A nanobody against a helical surface of a (2Fe-2S) ferredoxin

A threonine ringed by binder side chains is the landmark of this site on the (2Fe-2S) ferredoxin of Salisediminibacterium halotolerans. Beside it lies a helical face rich in lysines and amides. All structures and outcomes described here are computed, and real binding may differ.

Target sequence: MGKRDLSTLEHHLFVCQGDTCKKNGAKQLRKNLKQAVEERGLKKSVLVTKTECLDRCNDKCTAVDYPAGVWYKDLNPTDAPKLAEMIETNDVWPEKTSYIRDERGFSKEMPSSIKVFYPEGKTKPEKEKKKTKKKKKKKSN

Starting nanobody sequence: QVQLVESGGGLVQAGGSLRLSCAASGFTFSSYDMYWYRQAPGKEREWVAAIDPSGSDAEYADSVKGRFTISRDNAKNTVYLQMNSLKPEDTAVYYCYVYYKDNYWGQGTQVTVSA

Residues are numbered sequentially along each chain, without an antibody numbering scheme. The threonine is target T78, met by binder Y37 and W105 in the framework and Y97 and N103 in CDR3. Binder D62, D57 and D33 form salt bridges with target K23, K27 and K31, respectively. Every change is made to the binder, and each design is compared with the baseline, the best design so far.

With Y32V+Y99M+Y100F, predicted affinity is higher. In CDR3, M99 covers the same target patch as the tyrosine (N32, Q35, A36 and P81), trading a hydrogen bond to E39 for a backbone bond to Q35. Binder K101 gains a backbone bond to target E39, while W47 loses contact with target N24. Positions 32 and 100 remain peripheral. No single change can be credited, and all three enter the baseline.

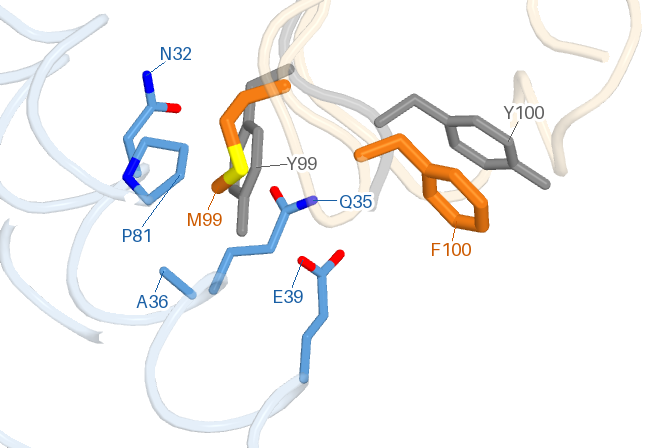
Y99M and Y100F near target N32, Q35, A36, E39 and P81, with old side chains gray, new ones orange and target residues blue. Throughout, dashed lines are the polar contacts of just the one model drawn; some don't hold up in repeat predictions, and the text doesn't count them.

D52E+Y97L+N103Y has a strongly negative predicted effect, and the model finds no reliable binding arrangement. In the baseline, Y97 rests on target T78, N103 hydrogen-bonds to that residue's backbone, and D52 in CDR2 only grazes target K31. Disturbing two partners of T78 is a plausible cause.

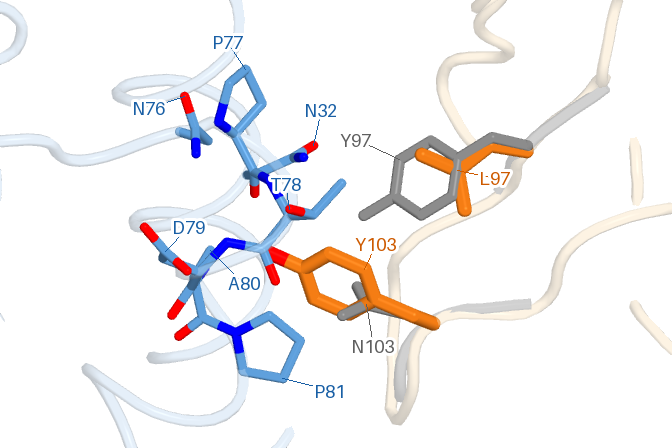
N103Y and Y97L, laid onto the earlier design's pose, near target N32, P77, T78 and P81.

The modelled interface improves with V32L+Y35N+D102N. In CDR1, Y35 lay against target Q28 and hydrogen-bonded to N32, whereas the smaller asparagine just brushes Q28. L32 and N102 stay at the margins, by target Q35 and P81. The contacts do not explain the gain, and the three changes are carried forward together.

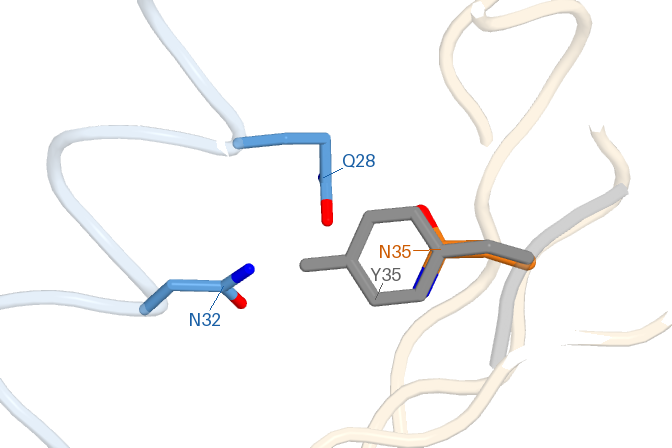
Y35N beside target Q28 and N32.

Under L32T+F100H+N103D, predicted affinity is far lower, with no dependable placement of the binder. L32 and F100 had little contact, but N103 lay against target T78 and P81. Aspartate keeps its shape yet cannot donate a side-chain hydrogen bond, which may matter next to the T78 backbone.

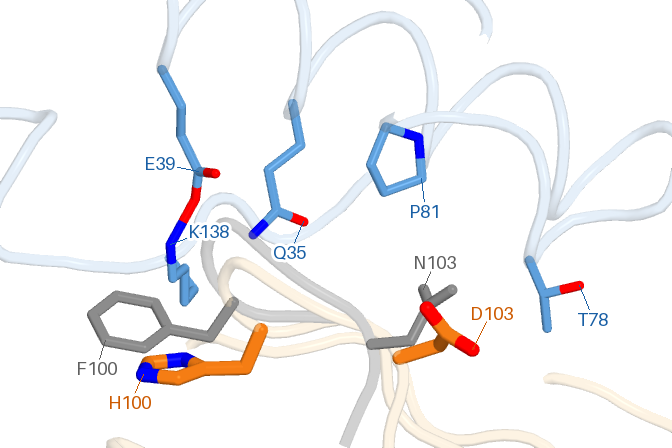
N103D and F100H with target Q35, E39, T78 and P81.

D52I+Y97W+K101R makes the modelled interface deteriorate sharply, leaving the pose uncertain. Tryptophan may be too bulky for the place Y97 holds against target T78. However, the design also removes an acid near target K31 and replaces the residue whose backbone bonds to E39, so the cause is unresolved.

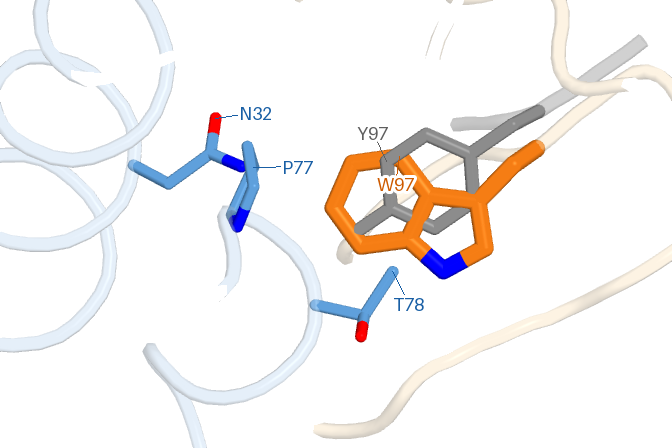
Y97W near target N32, P77 and T78.

D57E leaves predicted affinity essentially unchanged. The CDR2 aspartate forms a salt bridge with target K27, which the longer glutamate hardly reaches. This suggests that the exact pairing matters little while the charge is preserved. The baseline keeps D57.

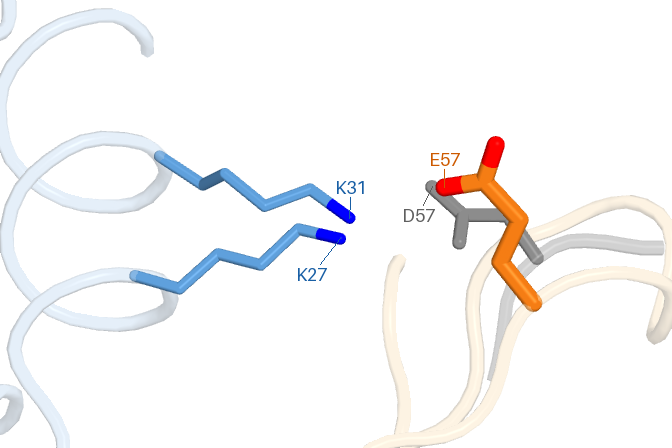
D57E beside target K27 and K31.

For D33V+N35L+F100Y, the predicted effect is strongly negative, and no trustworthy complex emerges. Valine cannot reproduce the salt bridge from D33 to target K31, and leucine puts a nonpolar group beside target Q28. These polar partners probably suit the CDR1 changes poorly, while position 100 was only marginally involved.

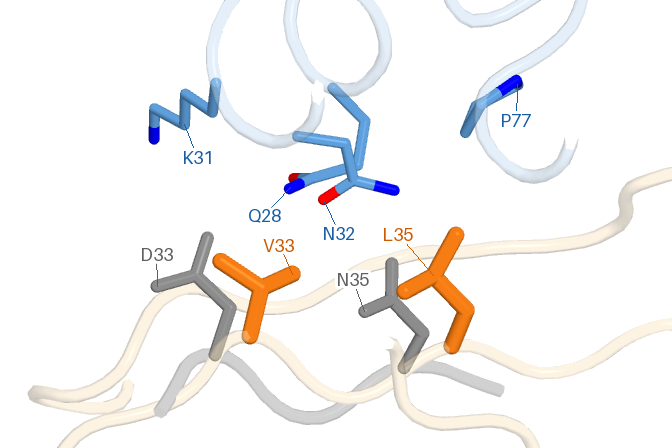
D33V and N35L near target Q28, K31, N32 and P77.

N103H gives much lower predicted affinity, and the model can no longer place the binder with confidence. The asparagine fitted against target T78 and P81 while bonding to the T78 backbone. Histidine can also form hydrogen bonds, so this isolated change suggests that the size and geometry of the amide matter.

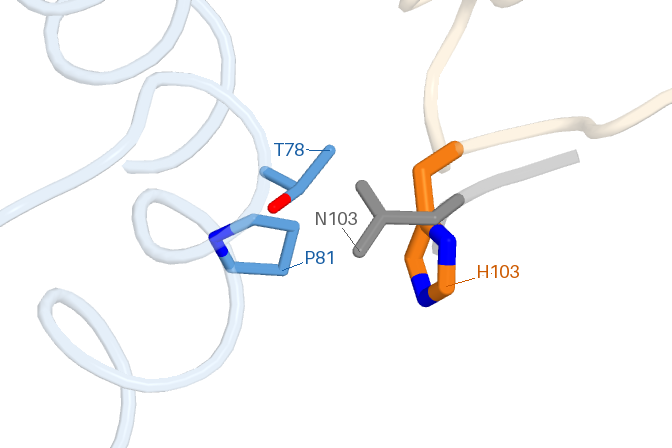
N103H beside target T78 and P81.

With Y97F, the modelled interface deteriorates. Both rings lie against target T78, so the contacts offer no explanation. The only chemical difference is the hydroxyl, which may suit these polar surroundings.

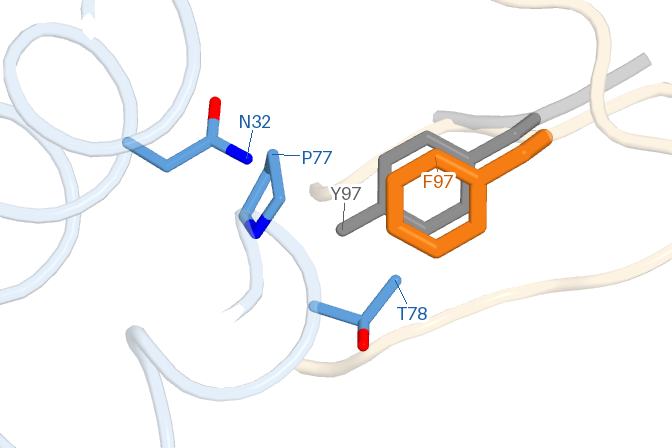
Y97F with target N32, P77 and T78.

The predicted effect of A50Y+D52E+M99E is strongly negative, with no settled pose. Small A50 in CDR2 sat against target Q28, where a tyrosine may not fit. Glutamate at 99 would bring charge onto target A36 and P81, close to the acidic E39. Either could contribute, as could the longer acid at 52.

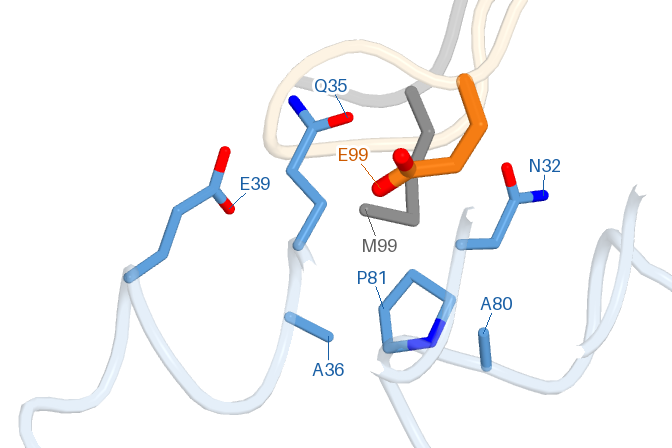
M99E among target N32, Q35, A36, E39 and P81.

Predicted affinity is higher with M99Y. The restored tyrosine covers target N32, Q35, A36 and P81, without the backbone bond that methionine made to Q35. Elsewhere, binder N35 gains a hydrogen bond to target Q28, and W47 gains contact with K23 and N24, suggesting that the ring seats the whole binder better. The first design may therefore have gained despite its methionine, though the surrounding sequence differed. This becomes the baseline, in which Y97 also hydrogen-bonds to target N32 and D33 to Q28.

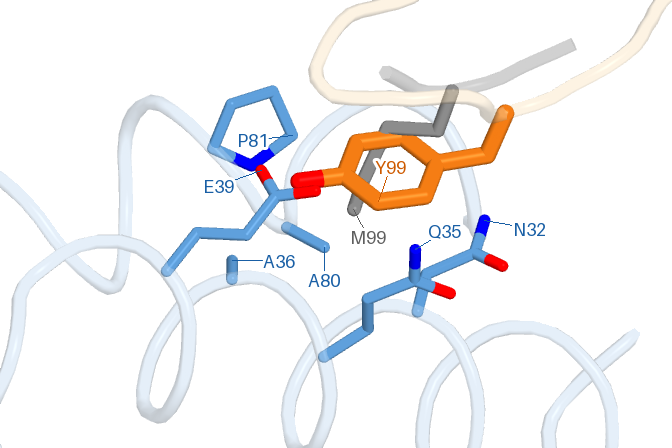
M99Y among target N32, Q35, A36, E39 and P81.

Y97R+Y99W+N102S causes the modelled interface to deteriorate severely, and the binder's position becomes unreliable. N102 only skimmed target P81, but the two tyrosines spanned the surface from T78 to A36. A flexible cation and a larger ring probably cannot reproduce that fit.

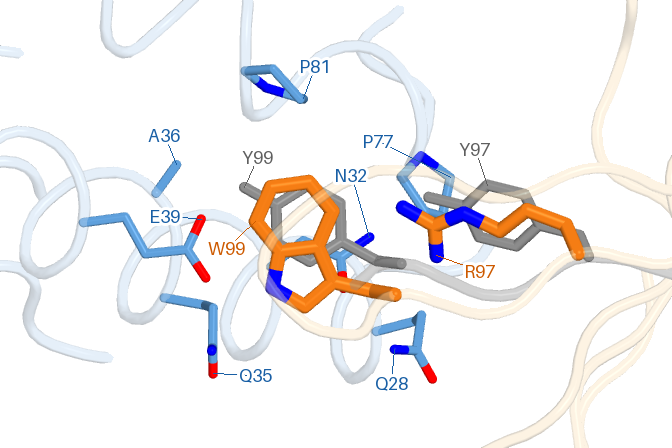
Y99W and Y97R near target N32, Q35, A36, P77 and P81.

For D57R+Y97F+Y99F, predicted affinity is far lower. Arginine replaces the salt bridge to target K27 with a close approach of like charges. Both phenylalanines keep their packing, but F97 loses the hydrogen bond to target N32, and a new backbone bond from K101 to target Q35 does not compensate. Repulsion may add to the cost already seen for Y97F.

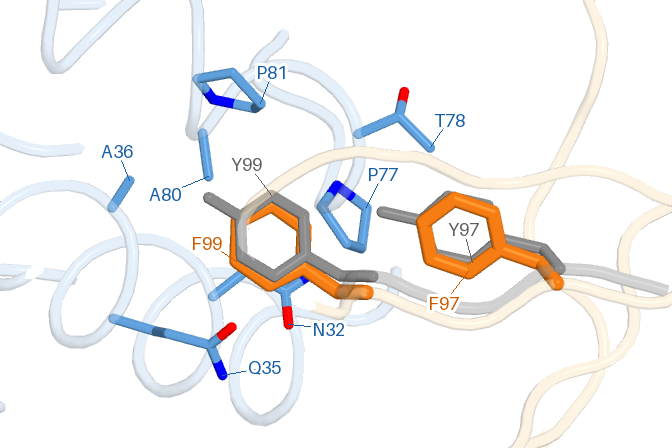
Y99F and Y97F with target N32, Q35, A36, T78 and P81.

D33N+Y99R+N102G produces a large negative predicted effect, without a credible pose. D33 engaged both target Q28 and K31, and a neutral amide cannot keep the salt bridge. Arginine also removes the ring lying on target A36 and P81, and glycine may loosen CDR3. These effects cannot be separated.

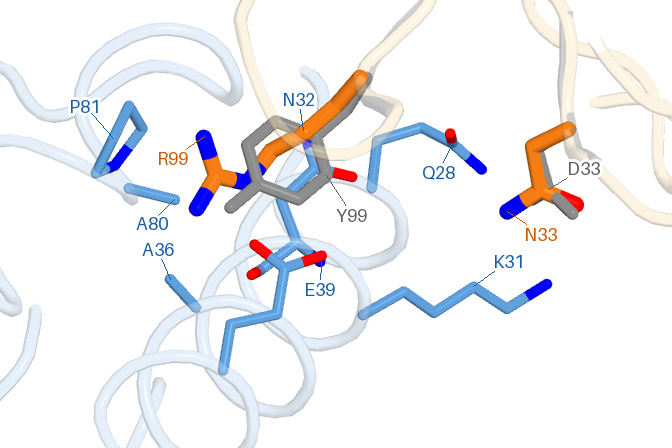
Y99R and D33N, laid onto the earlier design's pose, near target Q28, K31, N32, A36 and P81.

The modelled interface deteriorates greatly with D33S+N35S+K101R. S33 still hydrogen-bonds to target Q28 but gives up packing there and the salt bridge to K31. S35 loses its bond to Q28 and scarcely reaches it. R101 lies against target E39 as the lysine did, which points to the shortened CDR1 side chains as the likelier cause.

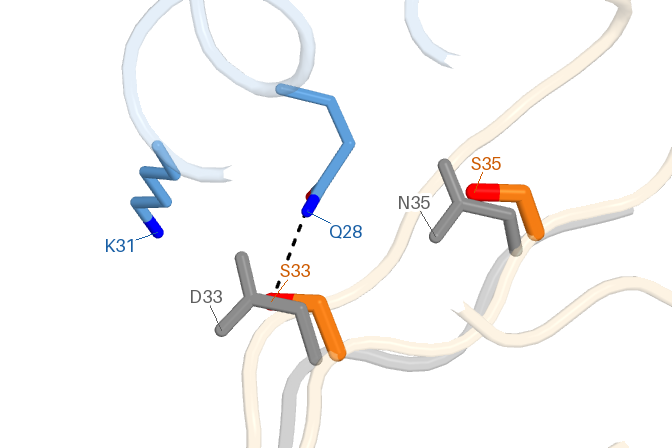
D33S and N35S beside target Q28 and K31.

With D52A+Y99F+N103Y, predicted affinity is much lower and the docking is uncertain. D52 had little contact with target K31, and phenylalanine at 99 has kept its packing before. Suspicion falls on N103Y, which, like histidine, puts a ring where a compact amide met target T78.

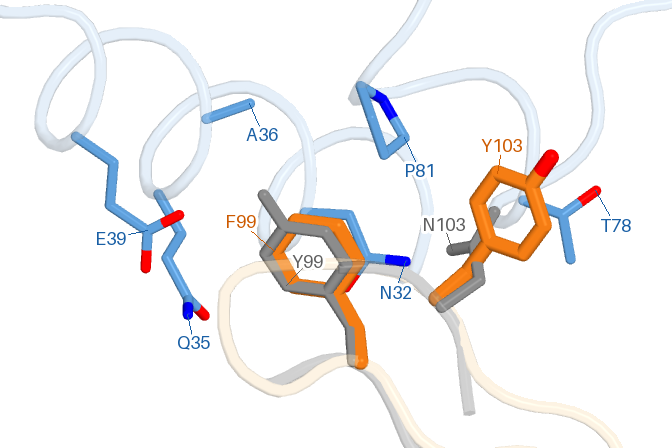
Y99F and N103Y near target N32, Q35, A36, T78 and P81.

The predicted effect of D33S+Y97N+N102D is heavily negative, and no convincing complex forms. The design removes both the acid paired with target K31 and the ring linking target N32 to T78, while adding charge near P81. The first two losses seem the more important, though none is tested alone here.

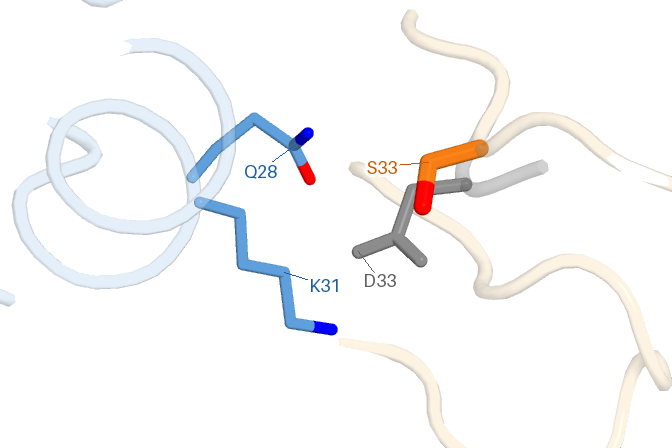
D33S beside target Q28 and K31.

Y97T yields far lower predicted affinity. The tyrosine bonded to target N32 and rested on T78, whereas threonine makes no consistent contact, and binder Y99 also loses touch with target A36. A hydroxyl apparently needs the ring's reach to be useful here.

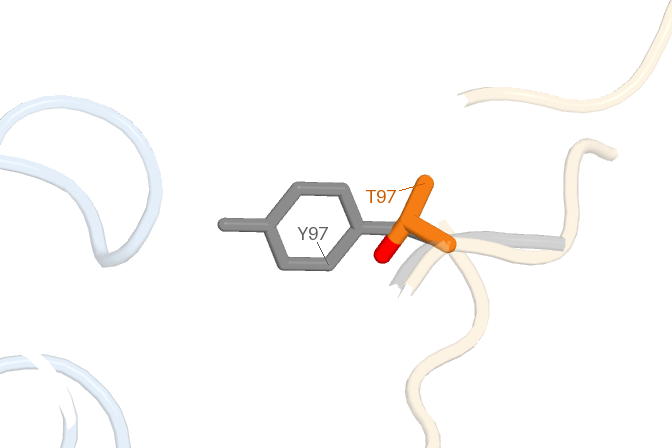
Y97T, with the old binder laid onto the new pose.

The best design overall is the baseline established by M99Y, which differs from the start by Y32L+Y35N+Y100F+D102N. Its predicted affinity is much higher than that of the starting nanobody, although confidence in the modelled interface is only moderate.

Final nanobody sequence: QVQLVESGGGLVQAGGSLRLSCAASGFTFSSLDMNWYRQAPGKEREWVAAIDPSGSDAEYADSVKGRFTISRDNAKNTVYLQMNSLKPEDTAVYYCYVYFKNNYWGQGTQVTVSA

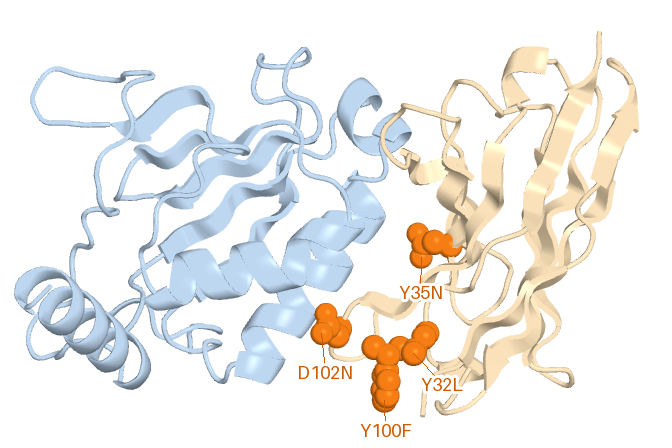
The whole final complex, with the target pale blue, the binder pale orange and side chains that differ from the start as orange spheres.

The predictions favor a binder that encloses target T78 with a tyrosine at 97, also reaching target N32, and an asparagine at 103, bonded to the T78 backbone. At 99 they prefer tyrosine to methionine for covering target N32, Q35, A36 and P81. These preferences rest on single changes. Combined changes suggest keeping aspartate at 33 for target K31, an acid at 57 for K27, and asparagine at 35 with a small residue at 50 for Q28. Framework Y37, W47, D62 and W105 also carry the interface but are untested, while 32, 100 and 102 are peripheral. The predictions argue against shortening Y97 or removing its hydroxyl, against rings at 103 and, less directly, against charge at 99, loss of the acid at 33, or a positive residue facing the target's lysines.